Scientist: The surface this minibinder covers is mostly helical, with arginines set among tyrosines and aliphatic side chains. It belongs to a sigma-70 region 2 domain protein from Nocardioidaceae.

The target sequence is: MGIDELTDEKLADRVRRGVDAEEAFEELFRRHRAVLLRVARSIVPGEEEDAVAEAYLGLLGVLRSGGGPSYGVRSYLIASARNRALRRAYVRARSVVADVPRLLEGRDGVEPDLTWVHEGDLLSRAFRALTPRQQQVLWALEVEGRRPRELAPVLGCDAAAVSAVAHRARRRLRDLYLAQLAEPEVARAG

The starting binder is: MSFEEVFKKIQSKLDSMPEKHLKKLKEMKEKGYSKEEIEKEKDKQKEQFDRLSNFQMEVFYSV

Backbone model:
């Protein structure tokens, strides 16, 4: 099977395992470069290529260490490029040259509240308790907006089976999340 | 709340941080805070952003 016929997830796995890793990573780069540049340009025009390069180097680093995304590689890259562009925009703007008054119209003497981080932590633990297949299906449908018919060939099953997995994954995720909300408050504050 | 809504909330928070952080630095400069105090705030702001960004990545992609 040609490298250009592999899914993002299979390409990432080749990089992780060191099997045709350079070719696999080059294909990931070629495949997503345009969308990442558009995202980064909307945030930090003039430095978009640097932000995208950082996102790819970050992905390469985690894959080479044996980790990194086993699902949602495209969404991982988009989020990474966006966050790196935001960081670059902040660094550029806090210099004297980049001081733009309109960007500072927010009015609030209170430090950012990280209360929602605890909600995300509970959801993260619940998500990690799902099976790998449930995680893959839920991510593809809920975050990437793919349809069951699109995912069915990738998983080697029919669209009804994909929908059934998604349904069970949503219910299990909710049940696990609610169970964690019943835990002691001190443990959640950690 | 759906899985997608949590992700969008995290991203919305990240998107808003730069402007809020810059506003805080400008206010400190106008109030005459020392260079050391301002650098300490910059370090705190960097930690807040990196922690949230890393958390987002870990929530959706960890080993």
């Amino acid at each position: 099977m040609g490298i250009d016929e592999l899914t993002d997830e299979k390409l990432a796995d080749r990089v992780r395992r060191g099997v045709d890793a350079e070719e696999a990573f080059e294909e990931l780069f070629r495949r997503h470069r345009a969308v990442l540049l558009r995202v980064a340009r909307s945030i930090v025009p003039g430095e978009e290529e640097d932000a995208v390069a950082e996102a790819y180097l970050g992905l390469l680093g985690v894959l080479r260490s044996g980790g990194g995304p086993s699902y949602g590689v495209r969404s991982y890259l988009i989020a990474s490029a966006r966050n790196r562009a935001l960081r670059r925009a902040y660094v550029r703007a806090r210099s004297v040259v980049a001081d733009v008054p309109r960007l500072l119209e927010g009015r609030d003497g209170v430090e950012p509240d990280l209360t929602w981080v605890h909600e995300g932590d509970l959801l993260s633990r619940a998500f990690r308790a799902l099976t790998p297949r449930q995680q893959q299906v839920l991510w593809a449908l809920e975050v990437e907006g793919r349809r069951p018919r699109e995912l069915a060939p990738v998983l080697g099953c029919d669209a009804a089976a994909v929908s059934a997995v998604a349904h069970r994954a949503r219910r299990r995720l909710r049940d696990l999340y609610l169970a964690q909300l019943a835990e002691p408050e001190v443990a959640r504050a950690g | 709340m759906s899985f997608e809504e949590v992700f969008k909330k995290i991203q919305s928070k990240l998107d808003s941080m730069p402007e809020k952080h810059l506003k805080k630095l400008k206010e400190m400069k106008e109030k005459g805070y020392s260079k050391e105090e301002i650098e300490k705030e910059k370090d705190k702001q960097k930690e807040q952003f990196d922690r949230l960004s890393n958390f987002q990545m870990e929530v959706f992609y960890s080993v």

How do they meet?

Colleague: Every structure and effect on binding here is a computed prediction, not a measurement. The binder's two helices lie along the target from about P69 to R94, with further contacts around W116 and L123. Each trial modifies the best design so far, the parent.

Scientist: What comes of L25D in helix 1 with F60W in helix 2?

Colleague: The pair is predicted to be deleterious. In the parent, L25 grazes target Y90 and R94, and the F60 backbone hydrogen-bonds to target Y71. The variant cannot be placed reliably, so contacts cannot tell us which substitution is responsible.

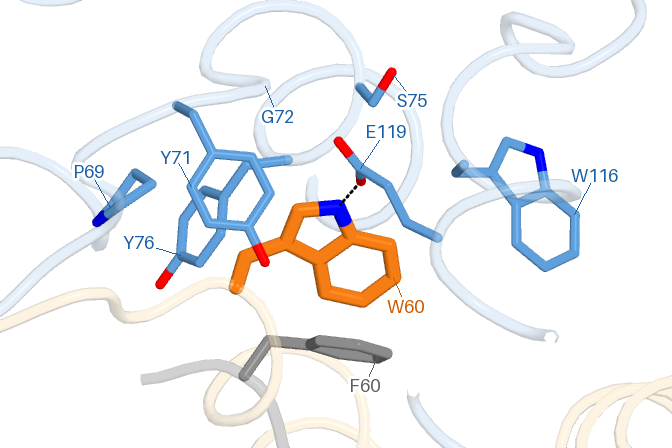
F60W near target Y71, Y76 and W116, with the old side chain gray, the new one orange and target residues blue. Each close-up shows one of several predicted models, with close polar atoms joined by dashes; a bond that most other predictions lack is treated as absent in the text.

Scientist: And K44H with F55E, both in helix 2?

Colleague: Predicted binding is far weaker. Neither original residue holds a steady target contact, and the variant's position is uncertain. The cost may lie in the binder's own fold, but the contacts do not explain it.

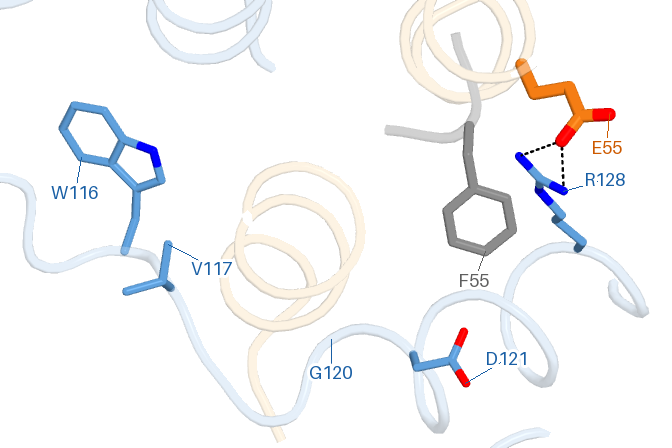
F55E with target W116, V117 and D121.

Scientist: How about L22I and K42A, one on each helix?

Colleague: That variant ranks far higher and becomes the parent. I22 keeps leucine's packing against target Y90, A93 and R94. K42 holds a positive charge near target R94, whereas A42 nestles against R94 and V100 and makes backbone hydrogen bonds to Y90 and R94. The binder shifts, and its K29 hydrogen-bonds to the target V97 backbone. Relief of repulsion is a plausible cause, though the substitutions are not tested separately.

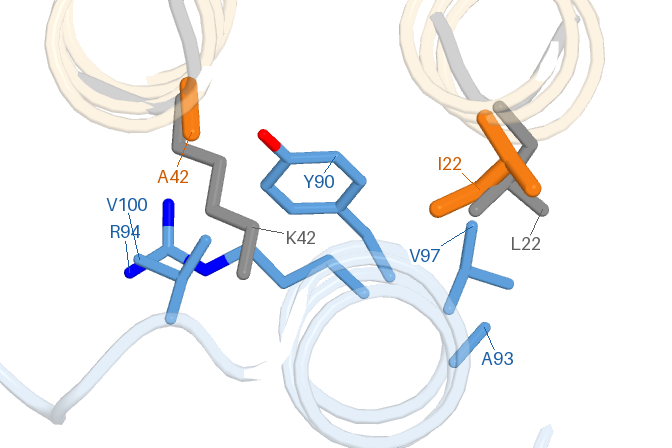
L22I and K42A with target Y90, A93, R94 and V100.

Scientist: What does E4R do, early in helix 1?

Colleague: It is predicted to be beneficial and is carried forward. Either residue only brushes target E142, but arginine may suit that acidic neighbor better. As the binder moves, its F7 reaches target V143, and its K13 and M17 meet target W116.

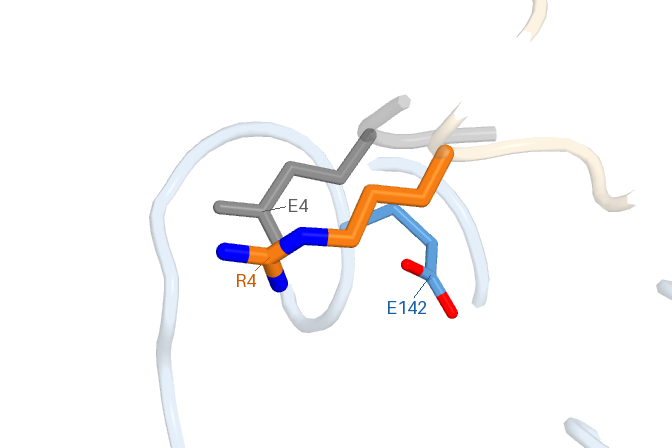
E4R beside target E142.

Scientist: Suppose we combine K26F in helix 1 with S62V at the end of helix 2.

Colleague: Together they are predicted to destabilize the complex greatly. F26 keeps lysine's contact with target V97 and adds P101 and R102. S62 skims target G68, P69 and Y76, while V62 rests on F127 and R128 instead. Binder D43, V59 and Y61 each give up some packing, which may outweigh the gains.

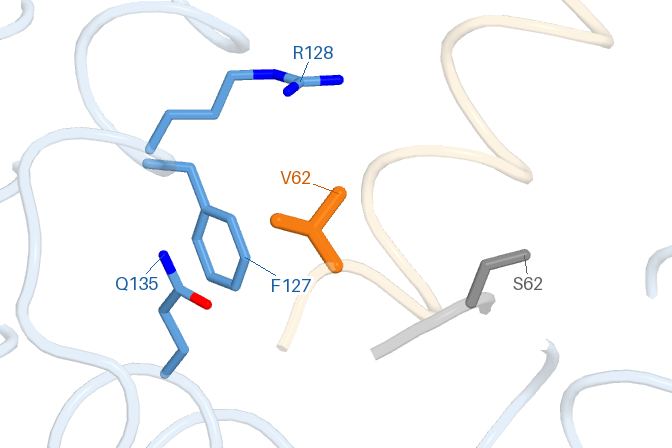
S62V with target F127, R128 and Q135.

Scientist: And S62Y alone?

Colleague: It ranks lower. Tyrosine finds no steady partner in place of serine's light contacts, and binder F3 and V6 lose packing as the pose changes. Both trials at position 62 are consistent with a preference for a small, polar residue.

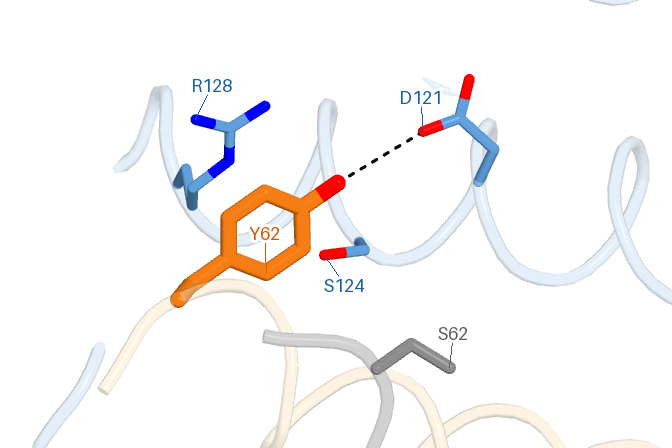
S62Y with target D121, S124 and R128.

Scientist: What about A42P, within helix 2?

Colleague: This variant is predicted to bind far more weakly. Alanine sits snugly at target Y90, R94 and V100, but with proline no dependable arrangement emerges. Proline probably distorts the helix just where its backbone meets the target.

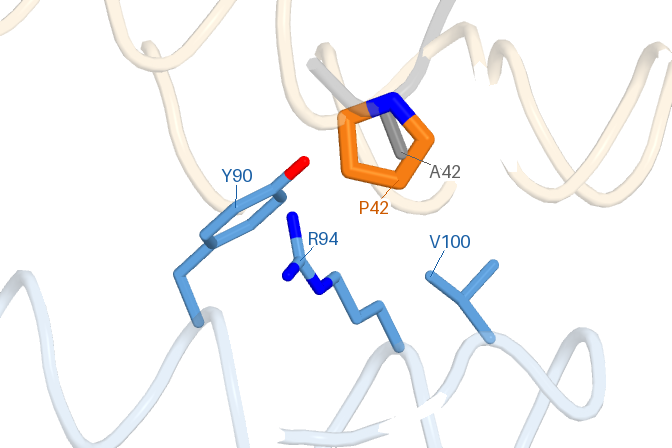
A42P with target Y90, R94 and V100.

Scientist: How do F7L in helix 1 and K46L in helix 2 fare?

Colleague: Predicted binding is stronger, and both join the parent. L7 gives up phenylalanine's contact with target V143. K46 lies against the similarly charged target R87, while L46 packs against R87 and Y90 without that charge. The binder shifts, losing its K13 and M17 contacts with target W116 and restoring a hydrogen bond from Q11 to target N83. Removing repulsion may help again, although F7L could contribute.

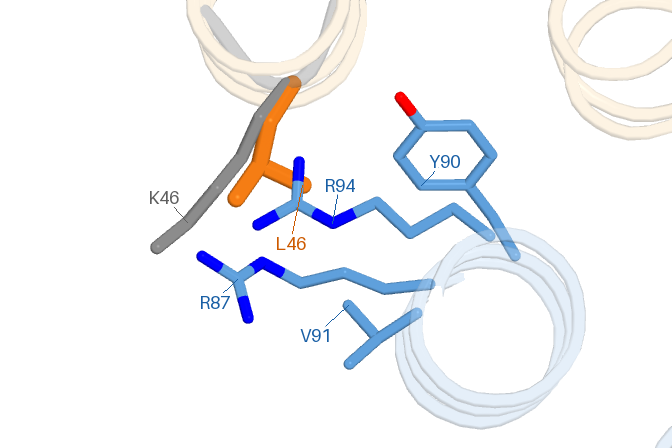
K46L among target R87, Y90, V91 and R94.

Scientist: Take F55Y with V63R, at the binder's tail.

Colleague: The combination is predicted to be deleterious. Unlike the unengaged F55, Y55 touches target W116 and hydrogen-bonds to D121. However, V63 only grazes target Y71 and R174, whereas R63 presses against R128. That pairing of positive charges might outweigh the new bond.

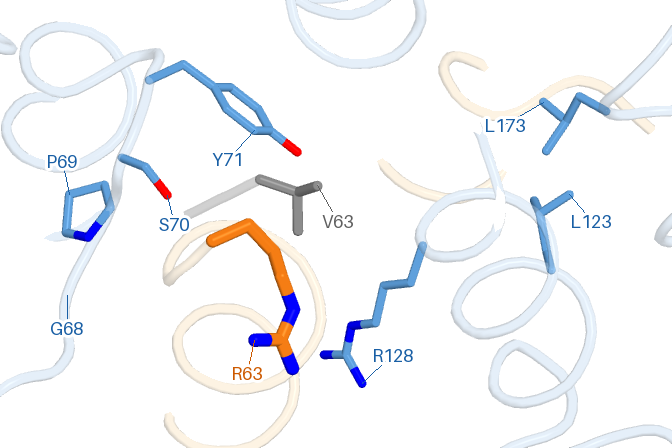
V63R with target Y71, L123 and R128.

Scientist: What happens with F60N, late in helix 2?

Colleague: Predicted binding is weaker. A glancing contact with target L123 gives way to packing against W116, and binder Y61 slips off target A79. Asparagine favors helices less and may unsettle this end of the binder.

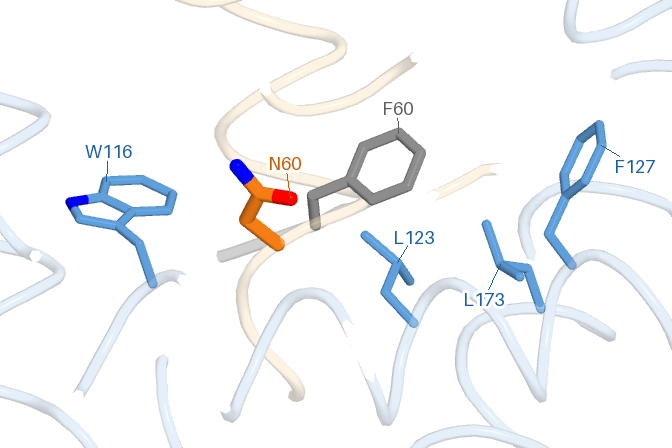
F60N with target W116, L123 and F127.

Scientist: And F55R paired with V63M?

Colleague: It ranks below the parent. R55 gains a salt bridge to target D121 and packing against V117. M63 exchanges valine's faint contacts for target S124, F127 and a backbone hydrogen bond with S70. The binder also moves, and these added contacts do not explain the decline.

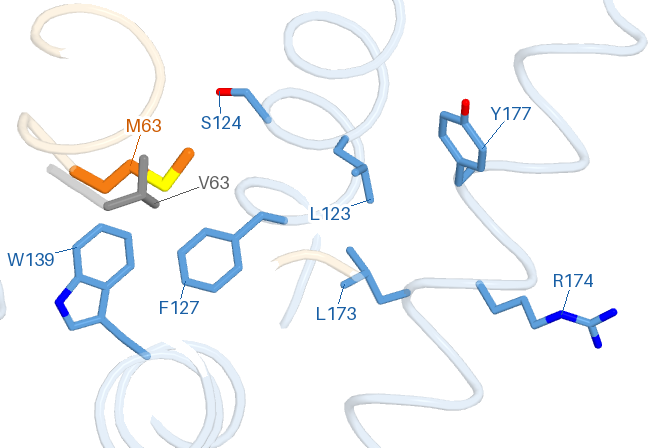
V63M with target S124, F127 and R174.

Scientist: What of F3P and Y61F, near opposite ends of the chain?

Colleague: They are predicted to be neutral, so the parent stays. Position 3 moves from target L123 to L173. F61 retains tyrosine's packing against target S75, Y76 and A79 and adds W139. This suggests the ring matters more than its hydroxyl, though the two substitutions could offset each other.

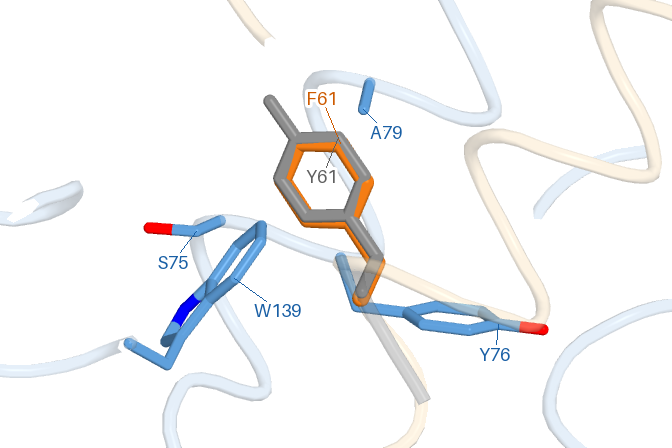
Y61F with target S75, Y76, A79 and W139.

Scientist: How does Q11W in helix 1 compare?

Colleague: It is predicted to bind more weakly. Glutamine leans on target R82 and hydrogen-bonds to N83. Tryptophan contacts A79 and R82 but lacks that bond, and its bulk apparently does not compensate.

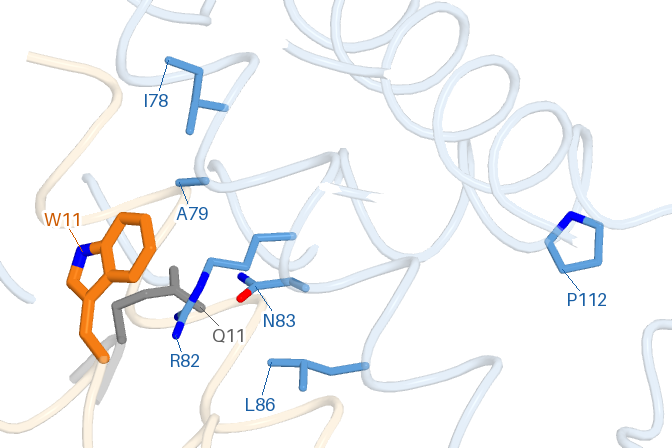
Q11W with target A79, R82 and N83.

Scientist: And D15L, one turn along?

Colleague: That is predicted to destabilize the complex. Aspartate's salt bridge with target R82 is replaced by nonpolar contact with R82 and L86, and binder Q11 loses its hold on R82 and N83. The charge pair seems to steady its neighbors too.

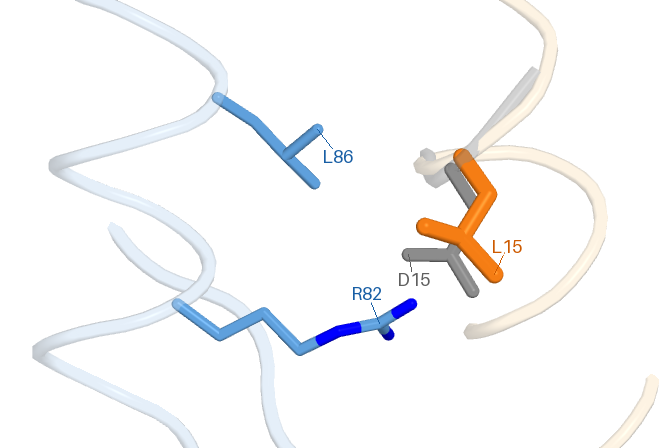
D15L beside target R82 and L86.

Scientist: What does K13L do on the same helix?

Colleague: Predicted binding is essentially unchanged, and the parent keeps K13. Neither side chain engages the target consistently in this background, which fits the result.

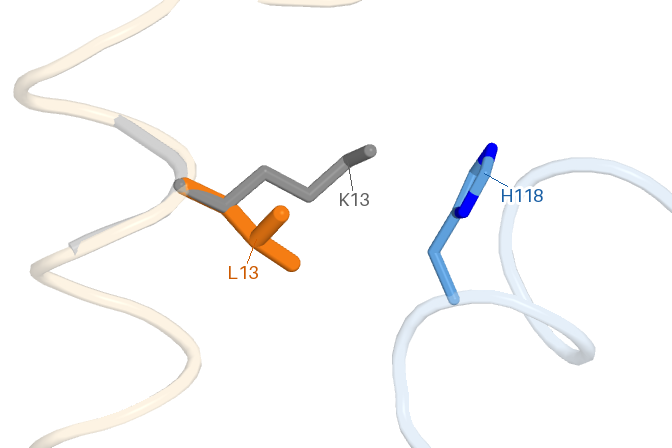
K13L with target H118.

Scientist: How about D50L, midway along helix 2?

Colleague: It is predicted to be deleterious. Aspartate forms a salt bridge with target R87, while leucine merely brushes R87 and R107 in a shifted pose. Losing the complementary charge is the likely cost.

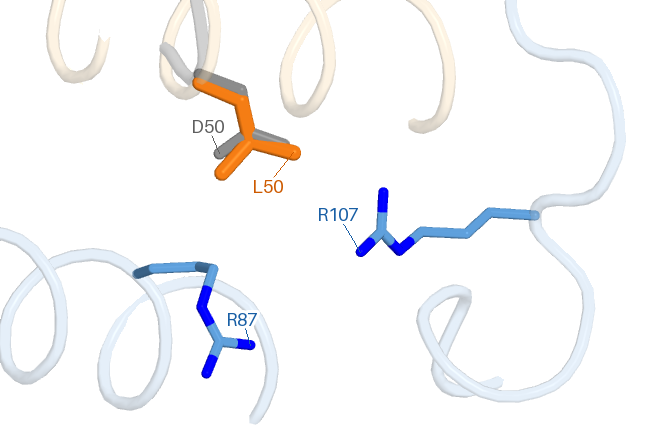
D50L with target R87 and R107.

Scientist: And P18E in helix 1 with R51K in helix 2?

Colleague: The pair ranks lower. P18 sits against target L86 and Y90, whereas E18 meets A89 and Y90. R51 has no steady partner, and K51 only just reaches target E111. Binder S53 also loses packing against target N83. Looser packing around N83 and L86 may be the reason, but neither substitution can be singled out.

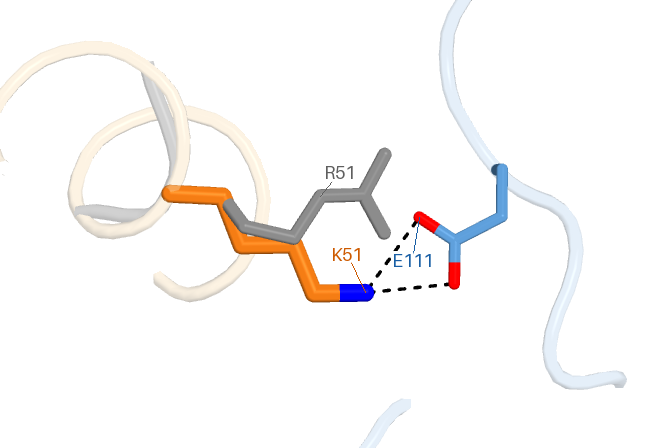
R51K near target E111.

Scientist: Which design ranks highest overall?

Colleague: The one carrying E4R, F7L, L22I, K42A and K46L. It is predicted to bind far more tightly than the start, with a confidently modelled interface.

Its sequence is: MSFREVLKKIQSKLDSMPEKHIKKLKEMKEKGYSKEEIEKEADKQLEQFDRLSNFQMEVFYSV

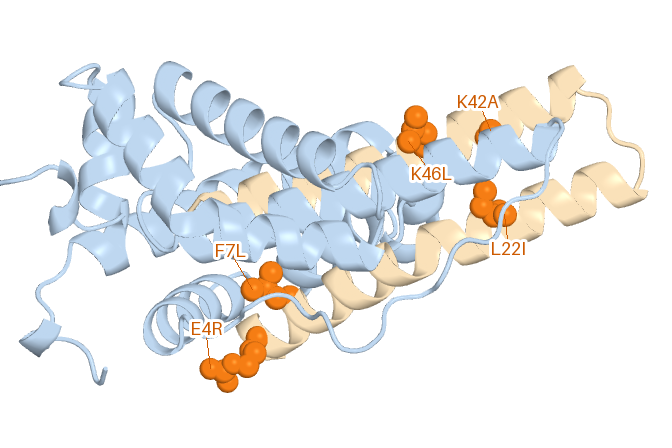
The whole final complex, with the target pale blue, the binder pale orange and side chains that differ from the start as orange spheres.

Scientist: So what does this target want from a binder?

Colleague: The predictions favor complementing its arginine-rich helix. Acidic residues at binder positions 15 and 50 pair with target R82 and R87, while polar Q11, S53 and Q56 hydrogen-bond to target N83. Near target R94 and R87, they favor a small, helix-friendly residue at 42 and an uncharged aliphatic one at 46, though each arrives alongside another substitution. Arginine is preferred over glutamate at position 4.

Nonpolar packing surrounds these interactions. Binder P18 and I22 cover target Y90, F49 lies against target L86, and M57 and an aromatic ring at 61 cover target Y76 and A79.

The predictions argue against proline at 42, bulk at 62, asparagine at 60, trading the polar contacts at 11, 15 or 50 for hydrophobic ones and, more tentatively, positive charges beside the target's arginines. Extra contacts from the binder's tail are not in themselves a sign of stronger predicted binding.